Residue replacements in a minibinder against a BACON domain-containing protein

The target is a BACON domain-containing protein from Segatella maculosa, possibly just one domain of it. Its site consists mainly of strands bearing aromatic and small polar side chains, together with nearby loops.

Target sequence: MKTTSFFASAAKAAFALAAVVMMSATFTSCSKDSDDDNLPESKAQTVTLDDVEIKVEKSTLTNVGDNPHYYWLSLELEAGKEATTVLIALETSMHNGKQINLTEQKTKESDGWSVTVLKGSKWLFSGQEAKNDAYKFSSGTMKLNVNPATKDVEVKLTGGEITTPSGLFGDGKKHTLAISYKGTAEK

Starting binder, 68 residues: SKEYLKRFSPKQQENIEKYGKPFAALVEVVLNSDNQDKVEEEILENMAPSHRKVFKPLVEYQKYLKAQ

The predicted pose of the binder on its target:
């Protein structure tokens, strides 16, 4: 093995690994989106936040407020002093099984979906369906399947990008988000 | 105390207990402000509609606990 050949091989391996990750994300997003209600494979049971893949430790599904169809799905990531939480709000009658464009907001005053990420109680960002330019994803899609009776949940979020203004609901930094999770939520 | 929590609807009690932590810092902003009502209103106006359903009773509960 010549030094040049070894160096080229290491670079090709690193490039191939990066290409595999990008192609896998692309295949999951592109090829699965055309197959209607079928979700991409949810093998990882993880959230990828700012290119860091984190295992989902626990999920909970809770009816919130007076609307019997409105739920919060909470994904608690690896435990630590400041555990990361993903809070997803949905209305089952409107969002279950639907491919949601995270960049699309609506003008009507409904609860709508939302996606919020916190570390401890510090809000990194929040995106929502209700019209508000400050709380808007710049890219991404999400598909949710939630069964309140069995607590079976499935979420696939790809290509999420968002910056929420610095303040009480965001840290003003650009974030990326992807989610692949399927499980039975705790009560 | 948990006895005061029983003045809320069963659903509000569950929501406060399960989701109080994500809103804890926002509640502290209200409780430590010179004009709590104004700060609470500004937070609510900038909050997603769904989050208001948990935040509003949570602030009421925490104001009670602090007054004890």
């Amino acid at each position: 093995m010549k030094t040049t050949s070894f160096f080229a091989s290491a670079a090709k391996a690193a490039f191939a690994l990066a290409a595999v990750v990008m192609m896998s994300a692309t295949f999951t997003s592109c090829s699965k989106d055309s197959d209607d209600d079928n979700l991409p494979e949810s093998k990882a049971q993880t959230v990828t936040l700012d290119d860091v893949e984190i295992k989902v430790e626990k999920s909970t599904l809770t009816n919130v407020g007076d609307n019997p169809h409105y739920y919060w799905l909470s994904l608690e990531l690896e435990a630590g002093k400041e555990a990361t939480t993903v809070l997803i709000a949905l209305e089952t009658s409107m969002h279950n099984g639907k491919q949601i464009n995270l960049t699309e907001q609506k003008t009507k005053e409904s609860d709508g979906w939302s996606v919020t990420v916190l570390k401890g109680s510090k809000w990194l960002f929040s995106g929502q369906e209700a019209k508000n330019d400050a709380y808007k994803f710049s890219s991404g899609t999400m598909k949710l399947n939630v069964n309140p009776a069995t607590k079976d949940v499935e979420v696939k979020l790809t290509g999420g990008e968002i910056t929420t203004p610095s303040g009480l609901f965001g840290d003003g930094k650009k974030h990326t988000l992807a989610i692949s999770y399927k499980g039975t939520a705790e009560k | 105390s948990k006895e005061y929590l029983k003045r809320f609807s069963p659903k509000q009690q569950e929501n406060i207990e399960k989701y109080g932590k994500p809103f804890a810092a926002l509640v502290e902003v209200v409780l430590n402000s010179d004009n709590q009502d104004k700060v609470e209103e500004e937070i609510l106006e900038n909050m997603a509609p769904s989050h208001r359903k948990v935040f509003k009773p949570l602030v009421e509960y925490q104001k009670y606990l602090k007054a004890q």

All structures and changes in binding here are computed, not measured. Each trial alters the best design so far, and replaced residues always belong to the binder.

Trial 1. N15, in helix 2, touches target V64 and hydrogen-bonds to the backbone of N63 and G65. What does N15->Q do? Prediction: The design ranks about the same, and N15 stays. In a shifted pose, the longer amide keeps the N63 and V64 contacts, suggesting that the G65 bond is dispensable.

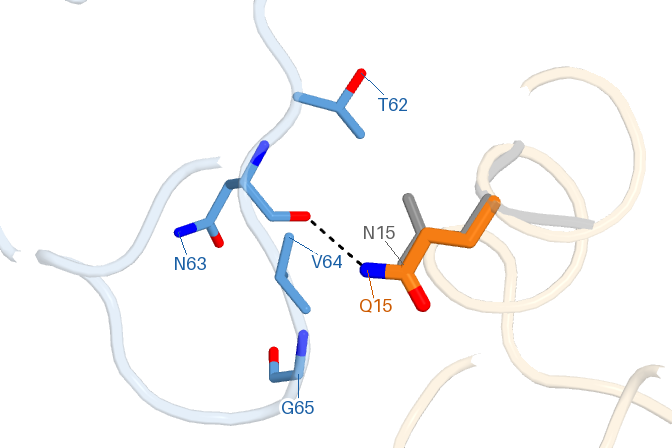
N15->Q near target T62, N63, V64 and G65, with old side chains gray, new ones orange and target residues blue. The close-ups each come from a single predicted structure, whose polar contacts are dashed; the description keeps to bonds found in a majority of the models.

Trial 2. A24 in helix 2 grazes target S121, while I43 in helix 3 rests against target L168. How do A24->R and I43->Q fare? Prediction: The modelled interaction gets weaker, and no reliable pose emerges. Glutamine may suit a leucine neighbour poorly, but either replacement could be responsible.

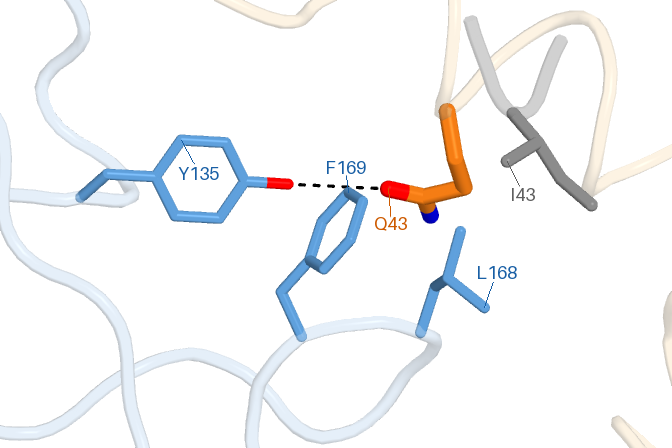
I43->Q with target Y135, L168 and F169.

Trial 3. K21, in helix 2, only brushes target S121. What follows from K21->L? Prediction: The variant is predicted to bind far worse and cannot be placed with confidence. So faint a contact does not explain this, though the lysine's charge may matter.

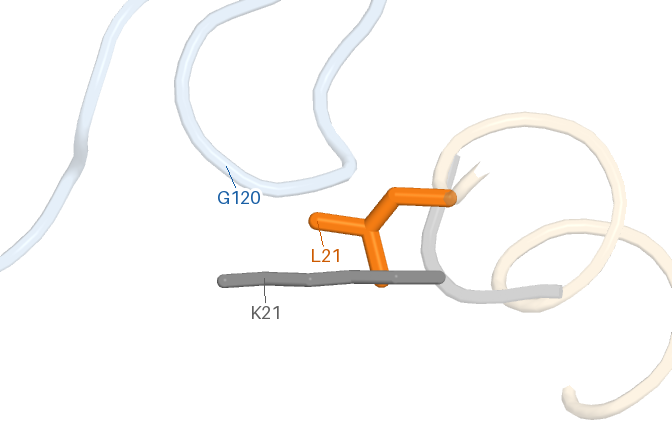
K21->L near target G120.

Trial 4. K18 in helix 2 hydrogen-bonds to the backbone of target K187, and P49 in helix 4 meets target A130. What about K18->Y with P49->K? Prediction: The pair is far inferior by the score, with an uncertain pose. Losing either lysine's reach or proline's rigidity could be the cause.

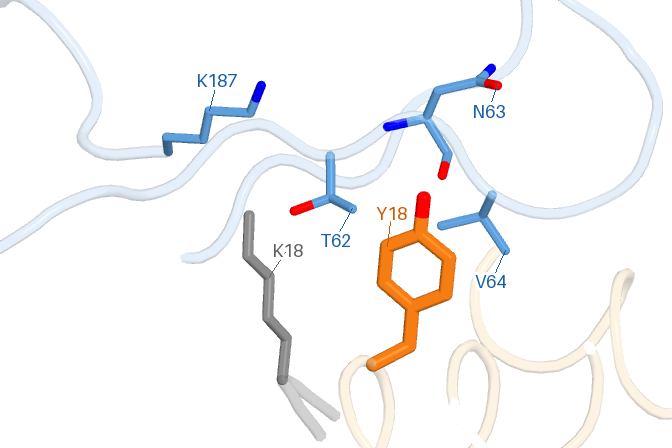
K18->Y with target T62, N63, V64 and K187.

Trial 5. In helix 4, S50 touches and hydrogen-bonds to target Y70, while H51 lies against target W72 and W123. Do S50->F and H51->Q help or hurt? Prediction: Predicted binding is much weaker, with no dependable pose. Phenylalanine may crowd the site, or glutamine may fit the tryptophans less well than a ring.

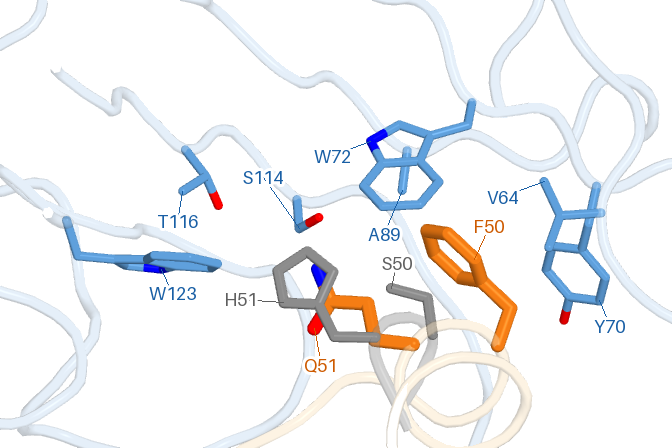
S50->F and H51->Q near target Y70, W72 and W123.

Trial 6. Y19, in helix 2, hydrogen-bonds to target T60 and T62 and contacts T62, W72 and L87; A24 skims target S121. How does Y19->E with A24->K compare? Prediction: The ranking is essentially unchanged, and neither is kept. The pose is different and neither new residue holds a steady contact, so this says little about tyrosine's value in the original arrangement.

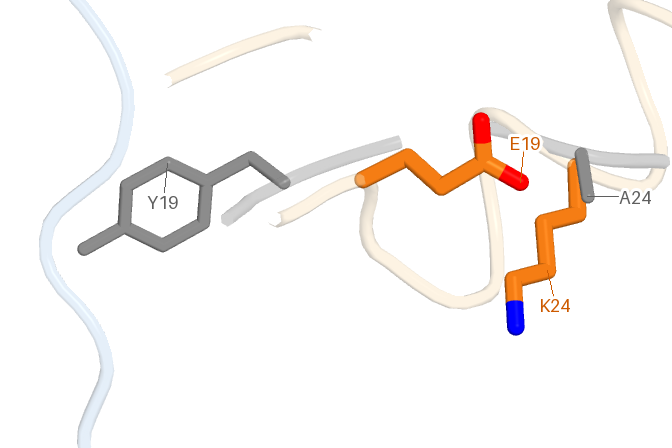
Y19->E and A24->K, with no target residue close enough to draw.

Trial 7. In helix 2, F23 contacts target W72 and W123, and L26 contacts target W123, L168 and F169. What happens with F23->I and L26->E? Prediction: The design ranks far worse and lacks a trustworthy pose. Removing a ring and putting a charge beside hydrophobic residues are both plausible causes.

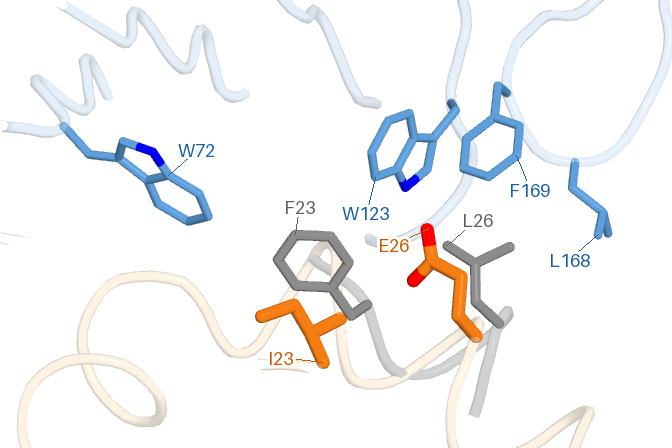
F23->I and L26->E with target W72, W123, L168 and F169.

Trial 8. P22, in helix 2, touches target L118, and its backbone hydrogen-bonds to W123. What is the effect of P22->H? Prediction: The modelled interaction gets much stronger, making this the best design so far. Histidine keeps both contacts, reaches target T85 and hydrogen-bonds to the G120 backbone. Its polar ring probably helps by supplying both packing and a bond. As the pose shifts, binder K53 gains target V64, while binder S50 loses its bond to Y70.

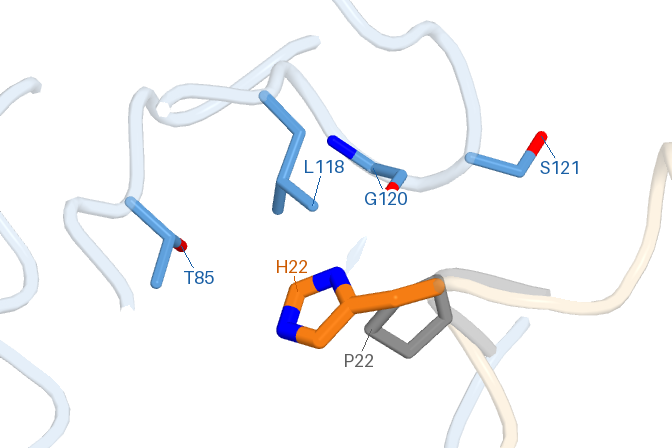
P22->H with target T85, L118, G120 and S121.

Trial 9. In helix 2, I16 has no steady target contact; K18 now touches target T60 and T62 and hydrogen-bonds to T62 and the K187 backbone. How do I16->Y and K18->A fare? Prediction: The variant is predicted to bind worse. Y16 finds no lasting partner, A18 retains only packing against T62, and the shifted pose loses H22's bond to target G120. The missing hydrogen bonds may explain it, though the replacements are not separated.

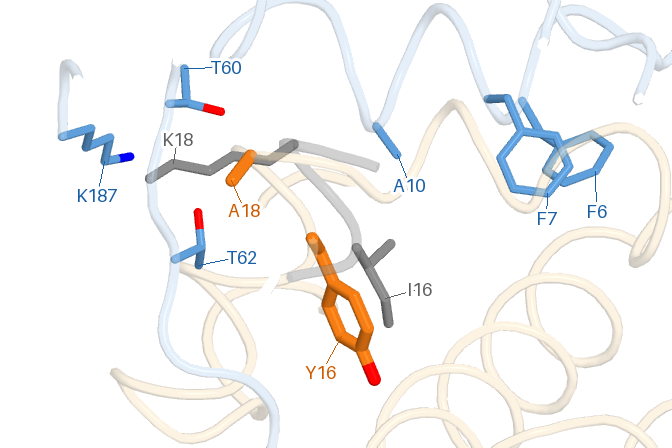
I16->Y and K18->A with target F6, F7, A10, T60, T62 and K187.

Trial 10. V29, in helix 2, makes glancing contact with target L168. Does V29->A matter? Prediction: The score is about level, so V29 stays. Alanine settles against L168, perhaps offsetting the loss of K18's packing on target T62 and N46's bond to target Y135.

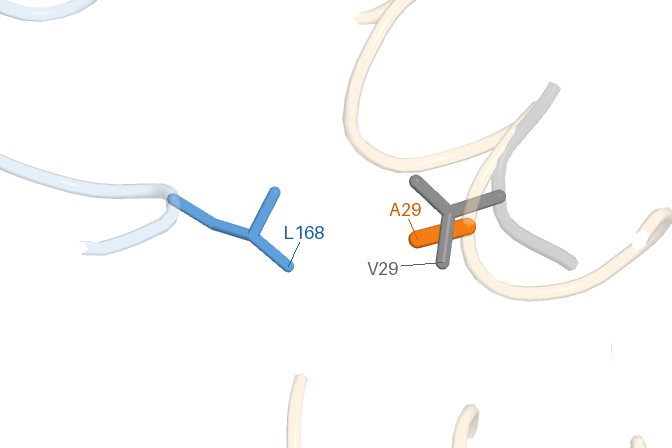
V29->A beside target L168.

Trial 11. Y19 hydrogen-bonds to target T62 and contacts T62, W72 and L87, while I43 meets target L168. What do Y19->L and I43->G do? Prediction: Predicted binding is far weaker. Leucine loses the bond and L87, and glycine just grazes target F169. The pose shifts, costing H22 its contacts with target L118 and G120. Both smaller residues may loosen the fit, and glycine could also destabilize helix 3.

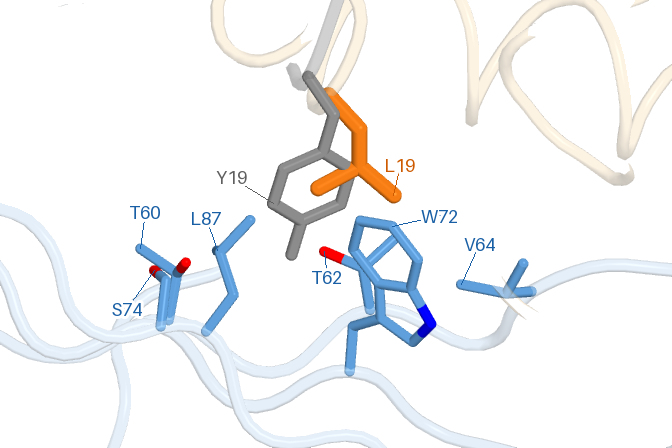
Y19->L near target T60, T62, W72 and L87.

Trial 12. Q12 in helix 2 has no lasting target contact, and the backbone of N46 in helix 3 hydrogen-bonds to target Y135. What of Q12->L with N46->I? Prediction: The pair is inferior by the score. In a different pose, L12 remains unengaged, while I46 lies against target Y135 and F169 without the bond. The added hydrophobic contact apparently fails to compensate for the rearrangement.

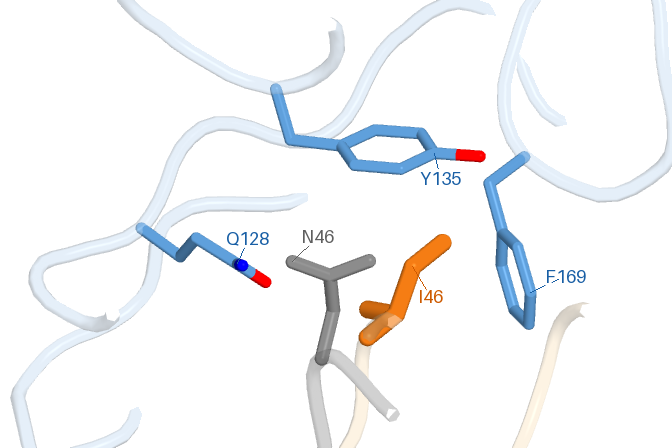
N46->I with target Q128, Y135 and F169.

Trial 13. Neither F8, in a loop, nor E17, in helix 2, steadily touches the target. What follows from F8->H and E17->D? Prediction: The design ranks far worse. Neither gains a contact, but the pose shifts, parting K11 from target N63 and breaking N15's bond to target G65. An indirect effect on the binder's shape is possible, as aspartate favors helices less than glutamate.

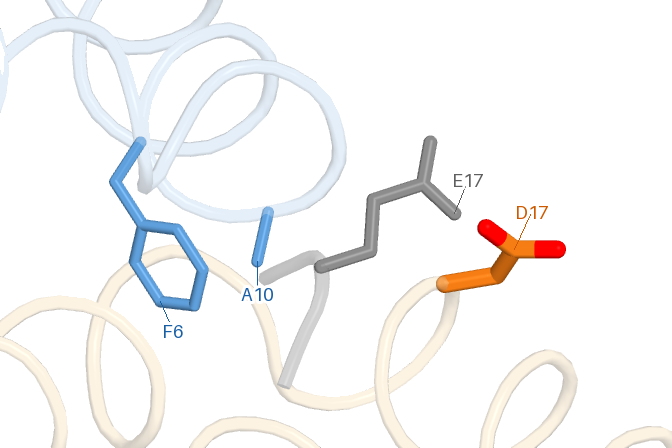
E17->D near target F6 and A10.

Trial 14. In helix 2, G20 makes no steady target contact, while L26 touches target W123, L168 and F169. How do G20->A and L26->P compare? Prediction: Predicted binding is stronger, and both join H22 in the best design so far. A20 remains unengaged, and P26 keeps L168 and F169. The pose shifts: Y19 leaves target L87, while the backbones of binder residues 22, 24 and 25 hydrogen-bond to target S121. A reshaped helix may allow these bonds, but neither replacement can be credited alone.

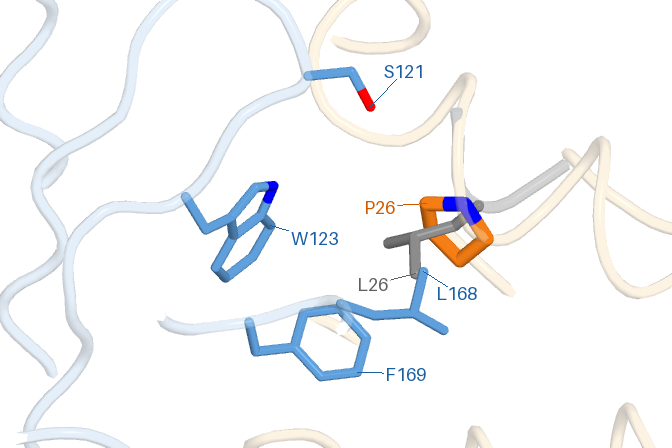
L26->P with target S121, W123, L168 and F169.

Trial 15. E14, in helix 2, now only brushes target T62. What does E14->T do? Prediction: The modelled interaction gets weaker. Threonine has no steady partner, N15 loses its bonds to target N63 and G65, and K18 stops packing against T62, although K11 gains G65. The branched side chain may disturb this stretch of helix.

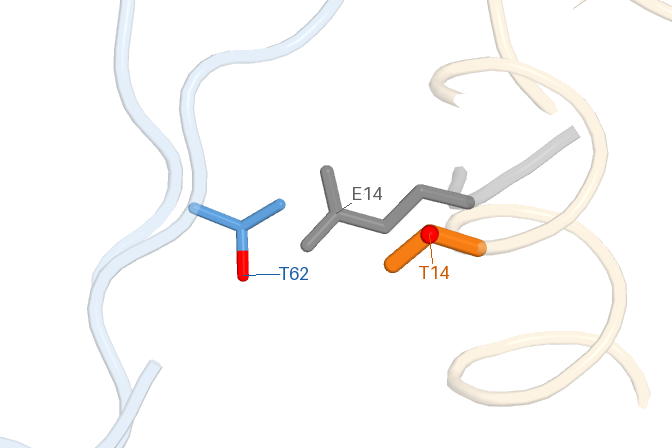
E14->T near target T62.

Trial 16. P26 meets target L168 and F169; K53, in helix 4, touches target V64, G65, Y70 and D111, forming a salt bridge with D111. What about P26->L with K53->Y? Prediction: The variant is predicted to bind worse. Leucine regains target W123, and tyrosine keeps lysine's neighbours but trades the salt bridge for a hydrogen bond. The pose shifts, and I43 loses target F169. Losing either the charge or the proline could be responsible.

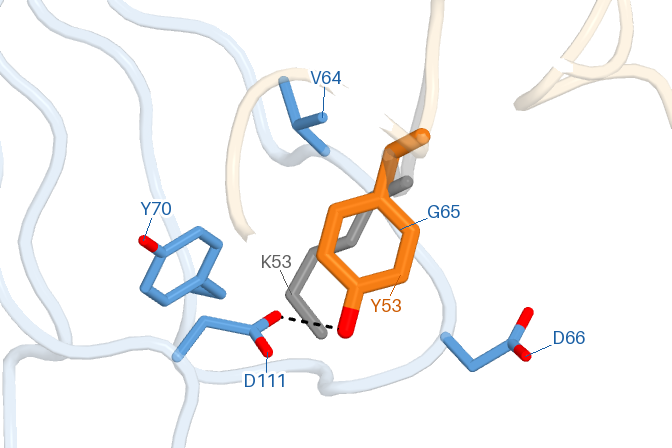
K53->Y near target V64, G65, Y70 and D111.

Trial 17. I43 now lies against both target L168 and F169. How does I43->Y fare? Prediction: It ranks worse. Tyrosine keeps only L168, which P26 no longer touches, although S50 gains target W72. The ring probably fits this patch less well than isoleucine, consistent with the setbacks in the pairs containing glutamine or glycine here.

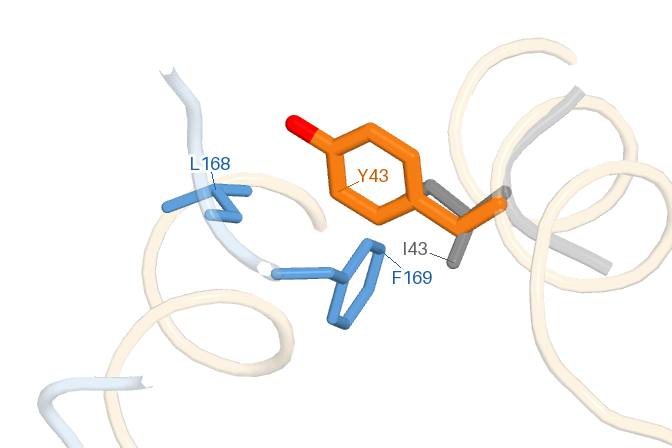
I43->Y with target L168 and F169.

Trial 18. In helix 2, K11 touches and hydrogen-bonds to target N63, while E17 has no steady partner. What happens with K11->I and E17->L? Prediction: Predicted binding is about the same, and neither is kept. I11 contacts target N63, V64 and G65, perhaps making up for the lost bond, while L17 stays unengaged.

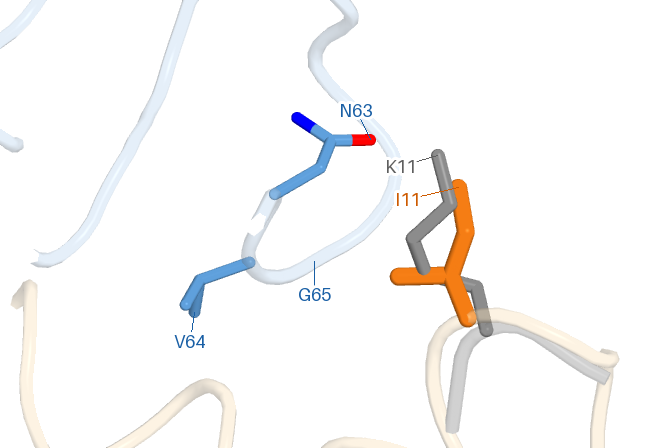
K11->I with target N63, V64 and G65.

The best design overall comes from trial 14. It carries G20->A, P22->H and L26->P and ranks far better than the start, with a confidently predicted interface.

Final binder: SKEYLKRFSPKQQENIEKYAKHFAAPVEVVLNSDNQDKVEEEILENMAPSHRKVFKPLVEYQKYLKAQ

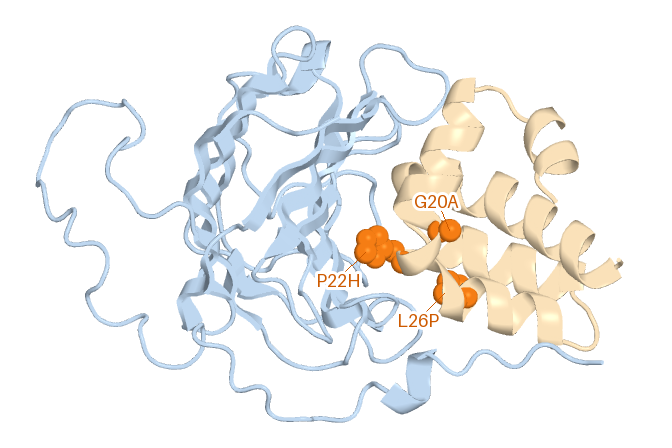
The final complex, with the target pale blue, the binder pale orange and the changed side chains as orange spheres.

The predictions favor a polar ring at binder position 22, where histidine meets target T85, L118 and G120, and a neighbouring backbone able to bond to target S121, as seen with A20 and P26 together. Target L168 and F169 appear to suit moderate-sized hydrophobic residues, here P26, I43 and M47. The rings of Y19, F23 and H51 cover target W72, with the latter two also meeting W123, although none was varied alone.

Around these contacts, the models favor polar partners: an amide at 15 for the target's N63 backbone, K18 for T62 and K187, K21 for E76, and K53 for D111. Positions 11 and 29 look more tolerant. They argue against leucine at 21, threonine at 14 and tyrosine at 43, and against assuming that a residue with little target contact is free to change.